Side-chain replacements in a nanobody directed at a Fis family regulator

The target was a Fis family transcriptional regulator from Gammaproteobacteria.

Target sequence: MKKTDKKHEKAIITALTKVCDQAMETFEGFQWLTHQVDFNDISRSIKVTCVFETRAQVSHFIGSPTGGEKRKEMSRLIQSELKPLGIQLQDSFKQIKFDSEEACLEEHQGKWNHRLGNL

Starting nanobody, numbered sequentially along the chain: EVQLVESGGGLVQPGGSLRLSCAASGFDLEYAISSWVRQAPGKGLEWIGRILLSGRTEYNPSLKSLVTISRDNSKNTLYLQMNSLRAEDTATYYCATLKVLTNAVLDAYWGQGTTVTVSS

Predicted starting complex, target first:
């Protein structure tokens, strides 16, 4: 990893920590988030996975009109914290994912590295 | 390489208190979700609690009044304070962590454990 990549990663972590802190206050069932990025093209490659406790909580975010507004709110929060870093998501629908501890436990025995894979 | 090393276990009398430590290396605890888990002899794993990125703590309801989890980011160390110990608290105590907010695929990491014996 290049020296400049380490600086970018730290900046991304700082920004996304702010998102995590606010999401804990705002969204029922939110647990944590993580990111994957290719430093050769940050804006196009960055993927943020927001992890909730249960499948039902994720389904609410994805599959209901009211949940759809919460999904947009989370997406706006993520984008607002990344924008000062010069990071503009190219396709936020594909680059921001929602998942659950319950689904990972049932489908991948709790092993997030298997479930998330590589970029 | 990620390492988690628990310490502070030993023999303690009933009613006593003990503070366990979990020193982390190879990553920063500030960017991880960290948990304490215990295993009494001949029993399965029992979740004690966890500390989230924000510093919020969540506890097993049956242990909530007896334990406190804290984190010192400057020392990269997780703590478990236990009070009013009883013989049933005799166990091996483990810290476990899930690295988050990183450009690497996540794994859970476990320490080797530290043993607490509560006996008169």
């Amino acid at each position: 990893m290049k020296k400049t990549d380490k600086k970018h990663e730290k900046a991304i972590i700082t920004a996304l920590t702010k998102v995590c802190d606010q999401a804990m206050e705002t969204f029922e069932g939110f647990q944590w988030l993580t990111h994957q990025v290719d430093f050769n093209d940050i804006s196009r490659s960055i993927k943020v996975t927001c992890v909730f406790e249960t499948r039902a909580q994720v389904s609410h975010f994805i599959g209901s009109p009211t949940g759809g507004e919460k999904r947009k709110e989370m997406s706006r929060l993520i984008q607002s914290e990344l924008k000062p870093l010069g990071i503009q998501l190219q396709d936020s629908f594909k680059q921001i994912k929602f998942d659950s501890e319950e689904a990972c436990l049932e489908e991948h025995q709790g092993k997030w590295n298997h479930r998330l894979g590589n970029l | 390489e990620v390492q988690l090393v628990e310490s502070g276990g030993g023999l303690v009398q009933p009613g006593g208190s003990l503070r366990l430590s979990c020193a982390a290396s190879g990553f920063d605890l500030e960017y991880a979700i960290s948990s304490w888990v215990r295993q009494a002899p001949g029993k399965g794993l029992e979740w004690i609690g966890r500390i989230l990125l924000s510093g919020r703590t969540e506890y097993n309801p049956s242990l909530k009044s007896l334990v406190t989890i804290s984190r010192d980011n400057s020392k990269n160390t997780l703590y478990l304070q236990m009070n009013s110990l009883r013989a049933e608290d005799t166990a091996t105590y483990y810290c476990a962590t899930l690295k988050v907010l990183t450009n690497a695929v996540l794994d859970a990491y476990w320490g080797q454990g530290t043993t607490v014996t509560v006996s008169s």

All structures and binding outcomes described here came from a structure prediction model, and none was measured.

The first trial changed Leu98 to Trp in the binder's CDR3, and predicted affinity fell. The model could not place either the starting design or this variant on the target with confidence, so no contact explained the result. The starting design remained the parent, the best design so far and the basis for the next replacement.

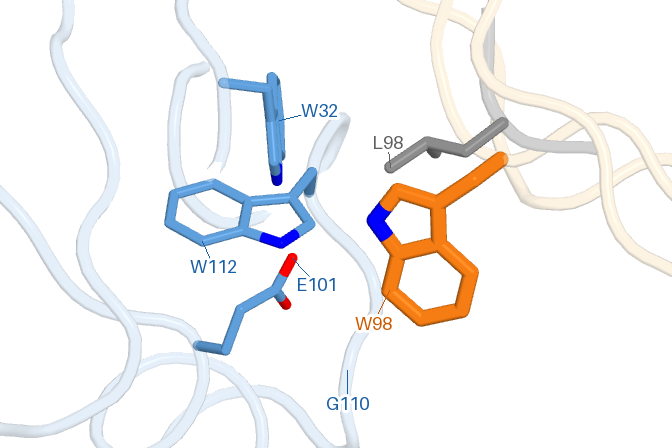
Leu98 to Trp near target Trp32 and Trp112, with the old side chain gray, the new one orange and target residues blue. Dashes in these pictures mark polar contacts in a single prediction; a bond that most other predictions lack is treated as absent in the text.

The second trial combined Leu101 to Gln with Asn103 to Met, both in CDR3, and came out behind in the prediction. One position became more polar and the other less so, but with the binding geometry still uncertain, neither effect could be traced.

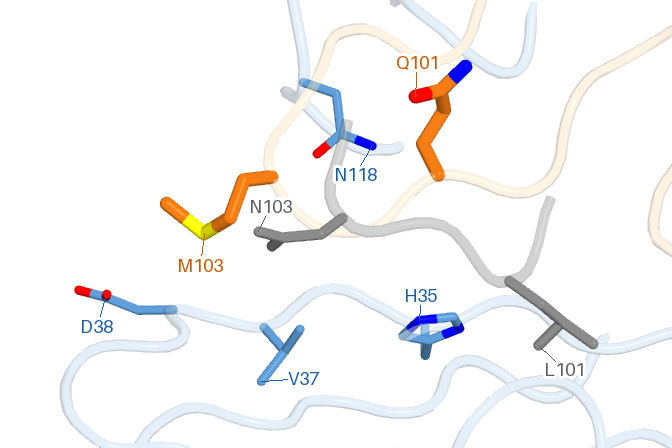
Leu101 to Gln and Asn103 to Met near target His35 and Val37, with the old binder laid onto the new pose.

Thr102 to Pro, also in CDR3, was computed to be unfavorable. Proline restricts the backbone and removes an amide hydrogen, although there was no dependable complex in which to see whether either mattered.

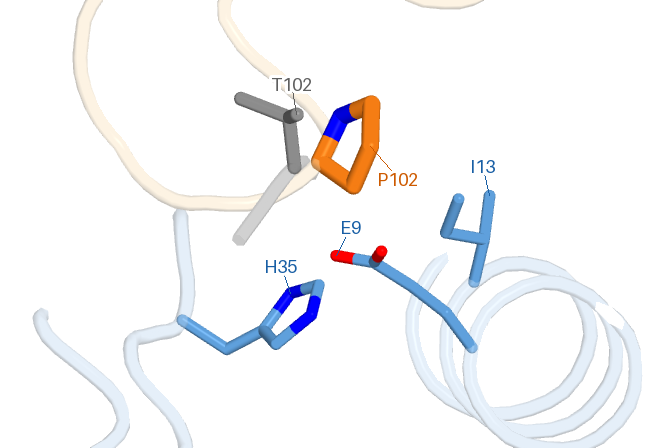
Thr102 to Pro, with target Glu9, Ile13 and His35.

The CDR3 replacements Lys99 to Ile and Ala108 to Glu were together predicted to boost binding. The nanobody now took up a defined position, yet neither new residue made a consistent contact with the target. The benefit may have been indirect, through the shape or charge of the loop, and could not be assigned to either replacement alone. Both were carried into the new parent.

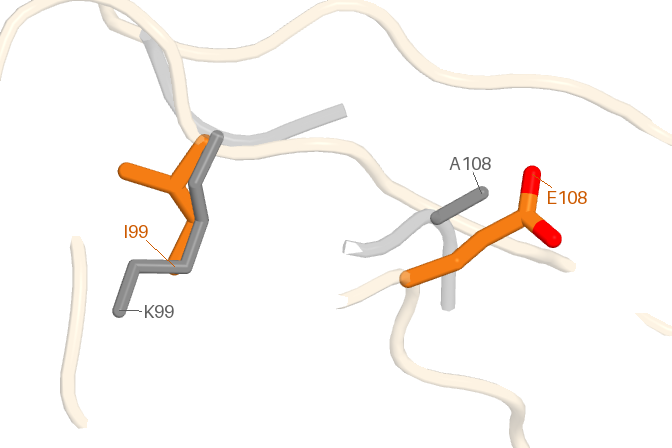
Lys99 to Ile and Ala108 to Glu, with no target residue near enough to be drawn.

With Leu106 to Ala in CDR3, predicted affinity rose sharply. The leucine had rested against target Thr34, Trp112, Asn113 and Leu116, whereas alanine only grazed Asn113. Elsewhere, however, binder Leu101 gained contact with target Cys20, and the backbone of binder Thr102 formed hydrogen bonds with target His35. A plausible reading is that the bulky leucine had kept the rest of the loop from seating closely, so a side chain with many contacts need not be helpful. Ala106 was kept.

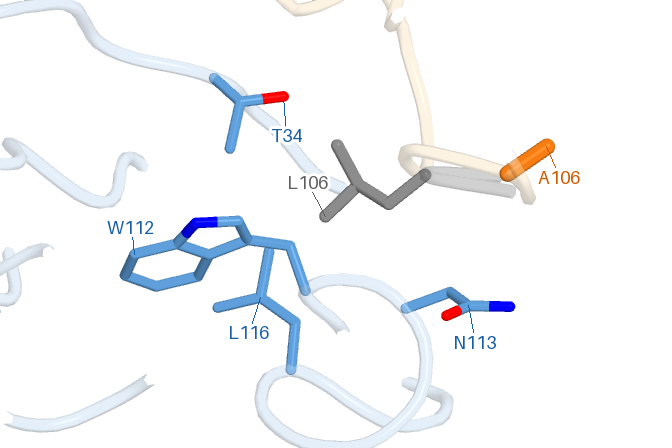
Leu106 to Ala among target Thr34, Trp112, Asn113 and Leu116.

The next trial paired Ile33 to Tyr in CDR1 with Ser54 to Met in CDR2, and computed binding went down steeply. The tyrosine preserved the isoleucine's packing against target Trp32 and added a hydrogen bond to the backbone of target Leu33. The methionine lay against target Thr17, whereas serine had brushed target Met24. The nanobody also shifted, gaining a salt bridge from its Arg56 to target Glu25 but losing one from its Arg50 to target Glu101, along with the packing of its Leu53. The new contacts apparently did not repay those displaced, and the pair was discarded.

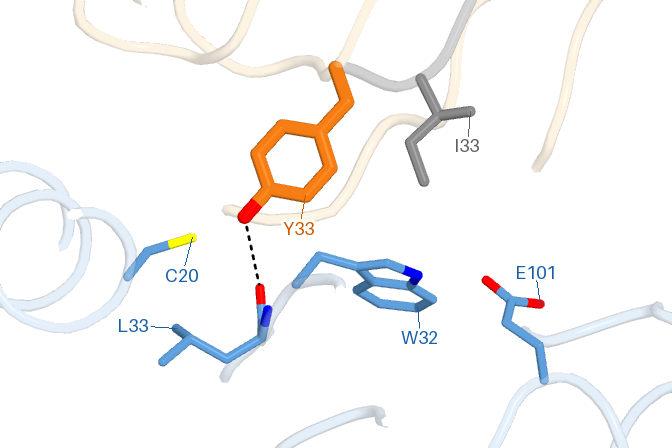
Ile33 to Tyr, with target Cys20, Trp32, Leu33 and Glu101.

Ala104 to Leu in CDR3 came out far behind the parent in the prediction. Alanine had shared a main-chain hydrogen bond with His35, on a target strand, while leucine made only a glancing contact there. Binder Leu53 and Leu101 also lost packing. Such a bond requires two backbones to approach closely, which the larger side chain may have prevented.

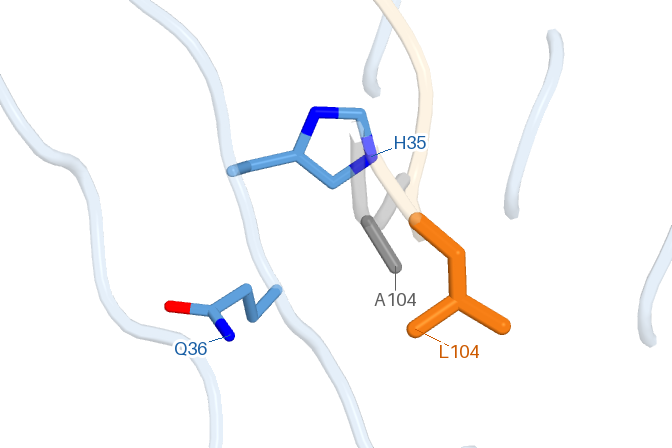
Ala104 to Leu beside target His35 and Gln36.

Changing binder Thr102 to Tyr was predicted to diminish binding greatly. The threonine's backbone had hydrogen bonded to target Thr34 and His35. Tyrosine lost these bonds and scarcely reached target Glu9, and the nanobody moved, taking its Leu53 off target Met24 and Trp32. The aromatic ring was probably too large for a segment lying so near the strand.

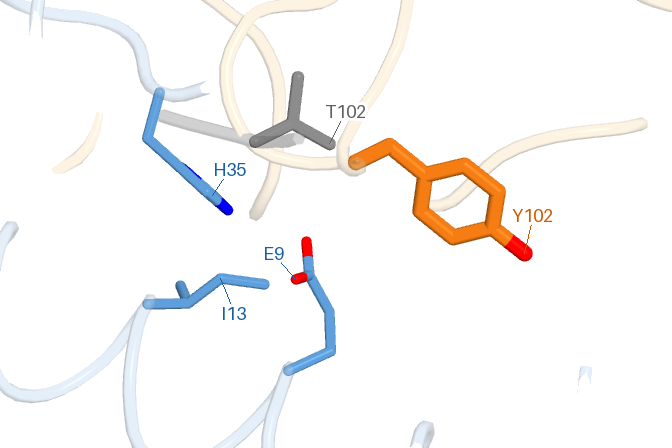
Thr102 to Tyr, with target Glu9, Ile13 and His35.

Arg50 to Tyr in CDR2 was computed to be strongly unfavorable. Arginine had formed the salt bridge with target Glu101, and with tyrosine the model no longer found a reliable binding geometry. A neutral ring cannot supply the matching positive charge, which suggested that this ion pair helped to orient the nanobody.

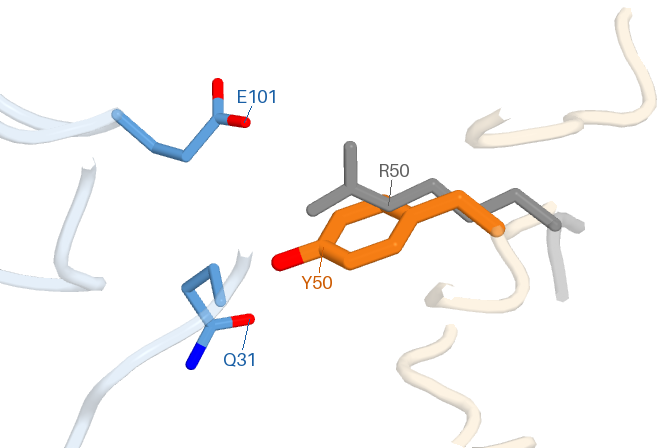
Arg50 to Tyr near target Gln31 and Glu101.

Predicted affinity fell steeply with Val100 to Met in CDR3. Valine had served two purposes, packing its side chain against target Trp32 and hydrogen bonding through its backbone to target Thr34. With the longer, more flexible methionine, the placement of the whole nanobody became uncertain.

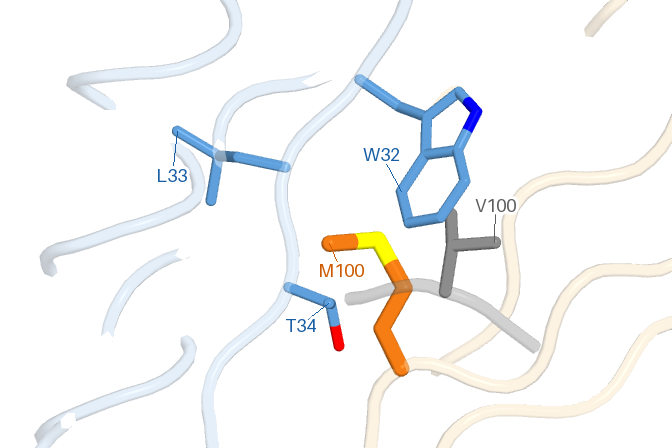
Val100 to Met, with target Trp32, Leu33 and Thr34.

At the same binder position, Val100 to Leu came out far behind in the prediction. Again the valine's contacts gave way to an ill-defined complex. Since methionine and leucine are both hydrophobic, that property alone seemed insufficient. Valine is shorter and branches at its beta carbon, which may have suited both the available space and an extended backbone.

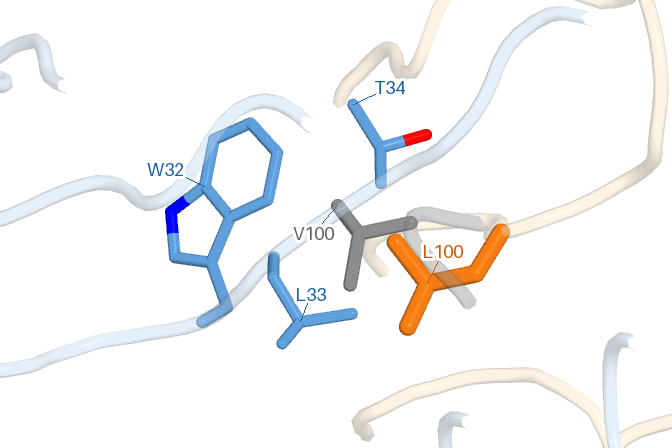
Val100 to Leu beside target Trp32, Leu33 and Thr34.

When Leu98 to Asn and Leu101 to Tyr were made together in CDR3, computed binding went far down. In the parent, Leu98 had only skimmed target Trp112, while Leu101 had nestled against target Thr17, Cys20 and Leu33, where a helix meets a strand. The variant could not be placed reliably. Crowding by tyrosine was one possible cause, but the trial did not separate the two replacements.

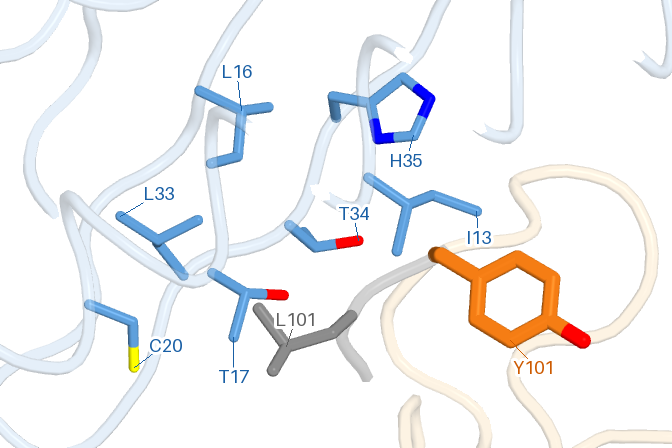
Leu101 to Tyr among target Leu16, Thr17, Cys20 and Leu33.

The single binder replacement Leu101 to Pro was predicted to diminish binding severely. No well-defined complex remained. Proline lacks the reach with which leucine had met the target helix, and it may also have bent the backbone between binder Val100 and Thr102, both of which had bonded to the target strand.

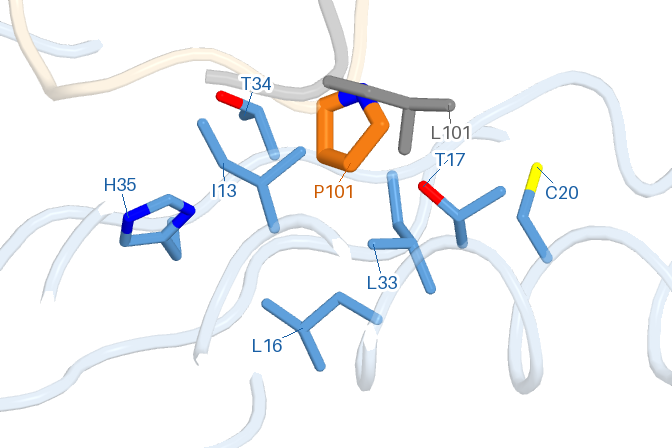
Leu101 to Pro, with target Thr17, Cys20, Leu33 and Thr34.

Leu53 to Val in CDR2 came out ahead in the prediction. Leucine had packed against target Met24 and Trp32, whereas valine had only marginal contact with target Cys20. In exchange, binder Ser54 and Arg56 settled against target Met24, and binder Arg50 added a hydrogen bond to target Gln31. A close approach of two negative charges, binder Glu58 and target Glu53, also disappeared. These changes seemed to outweigh the loss of binder Leu101's contact with Cys20 and of the bond between the backbones of binder Thr102 and target His35. This variant became the parent.

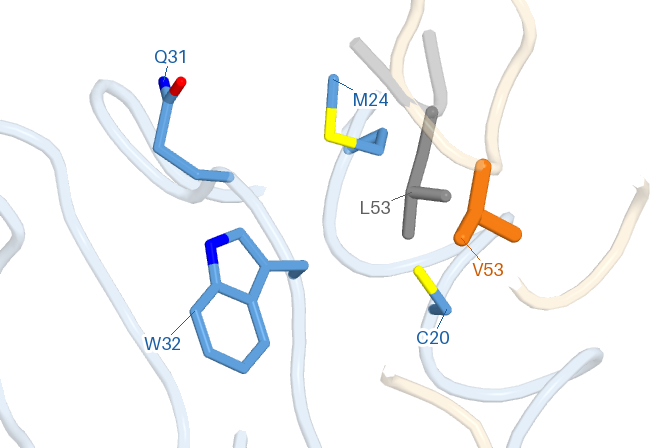
Leu53 to Val, with target Cys20, Met24, Gln31 and Trp32.

The CDR3 pair Leu98 to Ile and Asn103 to Leu was computed to be highly unfavorable. Leu98 had made little contact, but Asn103 had bonded through its backbone to target Glu9 and His35, packed against target Val37 and hydrogen bonded to that valine's backbone. The variant had no trustworthy placement. Loss of the polar side-chain amide was a reasonable explanation, although the change at position 98 could have contributed.

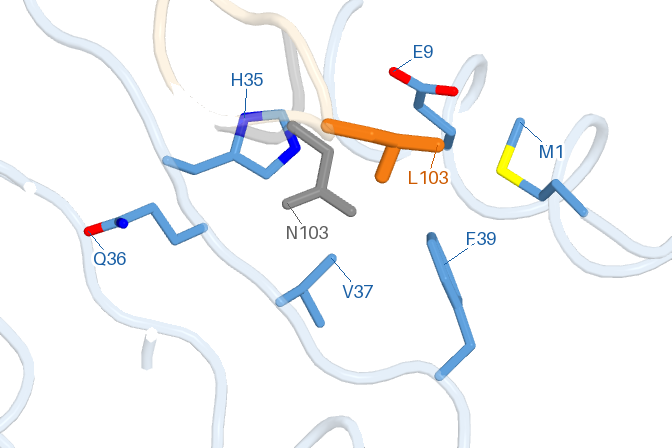
Asn103 to Leu near target Glu9, His35, Val37 and Phe39.

With Thr102 to Ser and Asp107 to Glu, both in CDR3, predicted affinity fell sharply. The threonine's backbone bonds to target Thr34 and His35 gave way to faint contacts with Glu9 and His35, and glutamate did not reproduce the aspartate's hydrogen bond to target Asn113. Each replacement kept its functional group, so side-chain shape or length probably mattered at one or both positions.

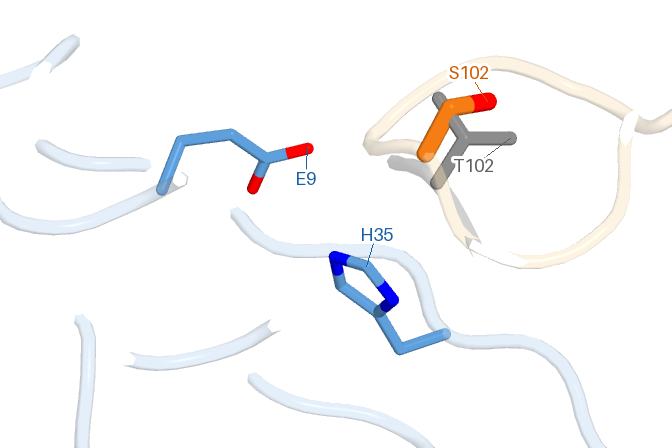
Thr102 to Ser beside target Glu9 and His35.

Tyr31 to Gln in CDR1 sent computed binding far down. Both side chains lay against target Ile13, so the local contact did not explain the result. Elsewhere, binder Ser54 left target Met24, binder Leu101 moved from target Thr17 to Ile13, and binder Thr102 lost its bond to target Thr34. The ring may have helped to hold the wider interface in register.

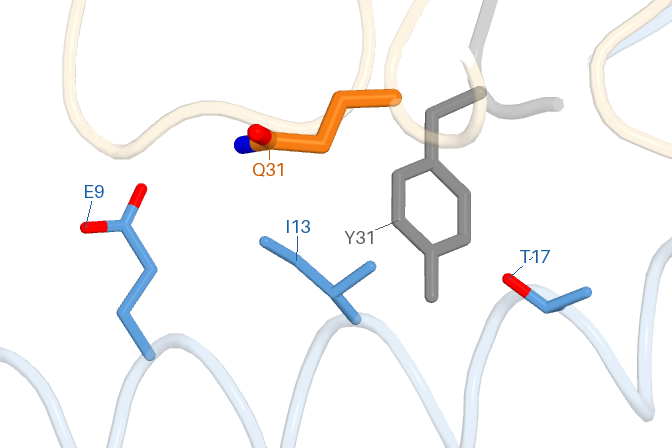
Tyr31 to Gln, with target Glu9, Ile13 and Thr17.

Leu98 to Phe in the binder was predicted to diminish binding greatly. Although leucine had hardly met target Trp112, the variant could not be positioned with confidence. That light contact offered little explanation, and the residue may instead have supported the conformation of CDR3.

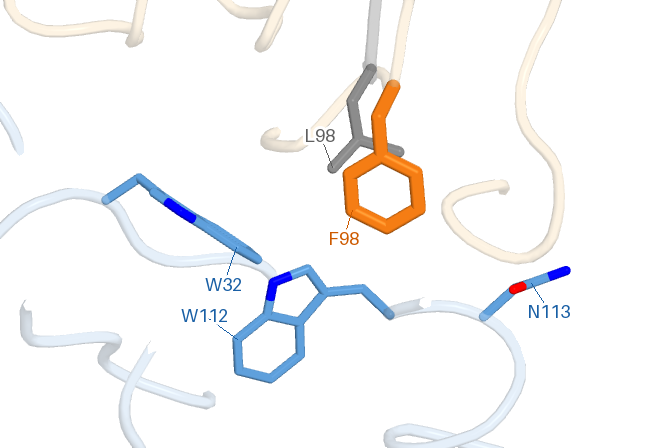
Leu98 to Phe near target Trp32, Trp112 and Asn113.

Changing binder Ala104 to Glu was computed to be very unfavorable. The main-chain bond to target His35 vanished, glutamate found no lasting partner, and neighboring binder Asn103 lost its own bond to His35. Both a hydrophobic and a charged replacement had now disrupted this position, pointing to size as the likely common cause.

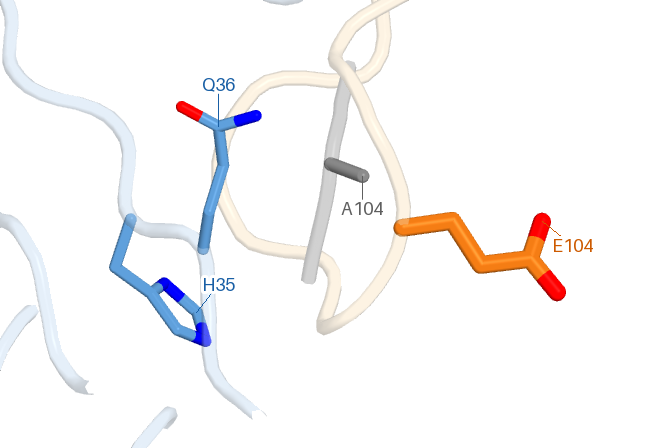
Ala104 to Glu beside target His35 and Gln36.

The best design overall was therefore the parent carrying Leu53 to Val, Lys99 to Ile, Leu106 to Ala and Ala108 to Glu. It came out far ahead of the starting design in the prediction, with a confidently modelled interface.

Final sequence: EVQLVESGGGLVQPGGSLRLSCAASGFDLEYAISSWVRQAPGKGLEWIGRILVSGRTEYNPSLKSLVTISRDNSKNTLYLQMNSLRAEDTATYYCATLIVLTNAVADEYWGQGTTVTVSS

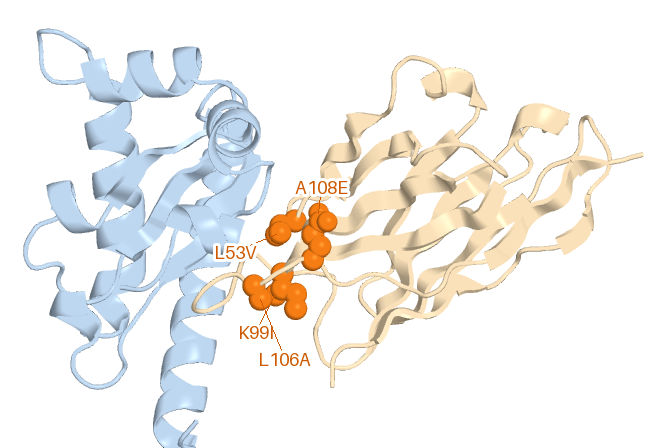
The final complex, with the target pale blue, the binder pale orange and the side chains that differ from the start as orange spheres.

Against this target, the predictions favored a CDR3 whose backbone lay close along the strand containing target Thr34 and His35. On the binder, that meant a compact, branched Val100 against target Trp32, an aliphatic Leu101 against target Leu16 and Thr17, threonine at 102, a polar Asn103 reaching the backbone of target Val37, and a small Ala104. Binder Val105 and Asp107 extended the interface by packing against target Trp112 and hydrogen bonding to target Asn113, respectively.

Around this loop, the favored binder had an aromatic Tyr31 on target Ile13, a hydrophobic Ile33 on target Trp32, and a positive Arg50 engaging target Glu101 and Gln31, while its Ser54 and Arg56 covered target Met24. Side chains smaller than leucine were preferred at binder positions 53 and 106, apparently because they let neighboring residues settle. Ile99 and Glu108 were favored as a pair despite lacking steady target contacts.

The predictions argued against adding bulk at binder positions 100, 102 and 104, placing proline at 101 or 102, removing the charge at 50 or the ring at 31, and exchanging Leu98 for an aromatic residue. Extra side-chain contact was a poor guide to computed binding when it came at the expense of the close fit between the loop and the target strand.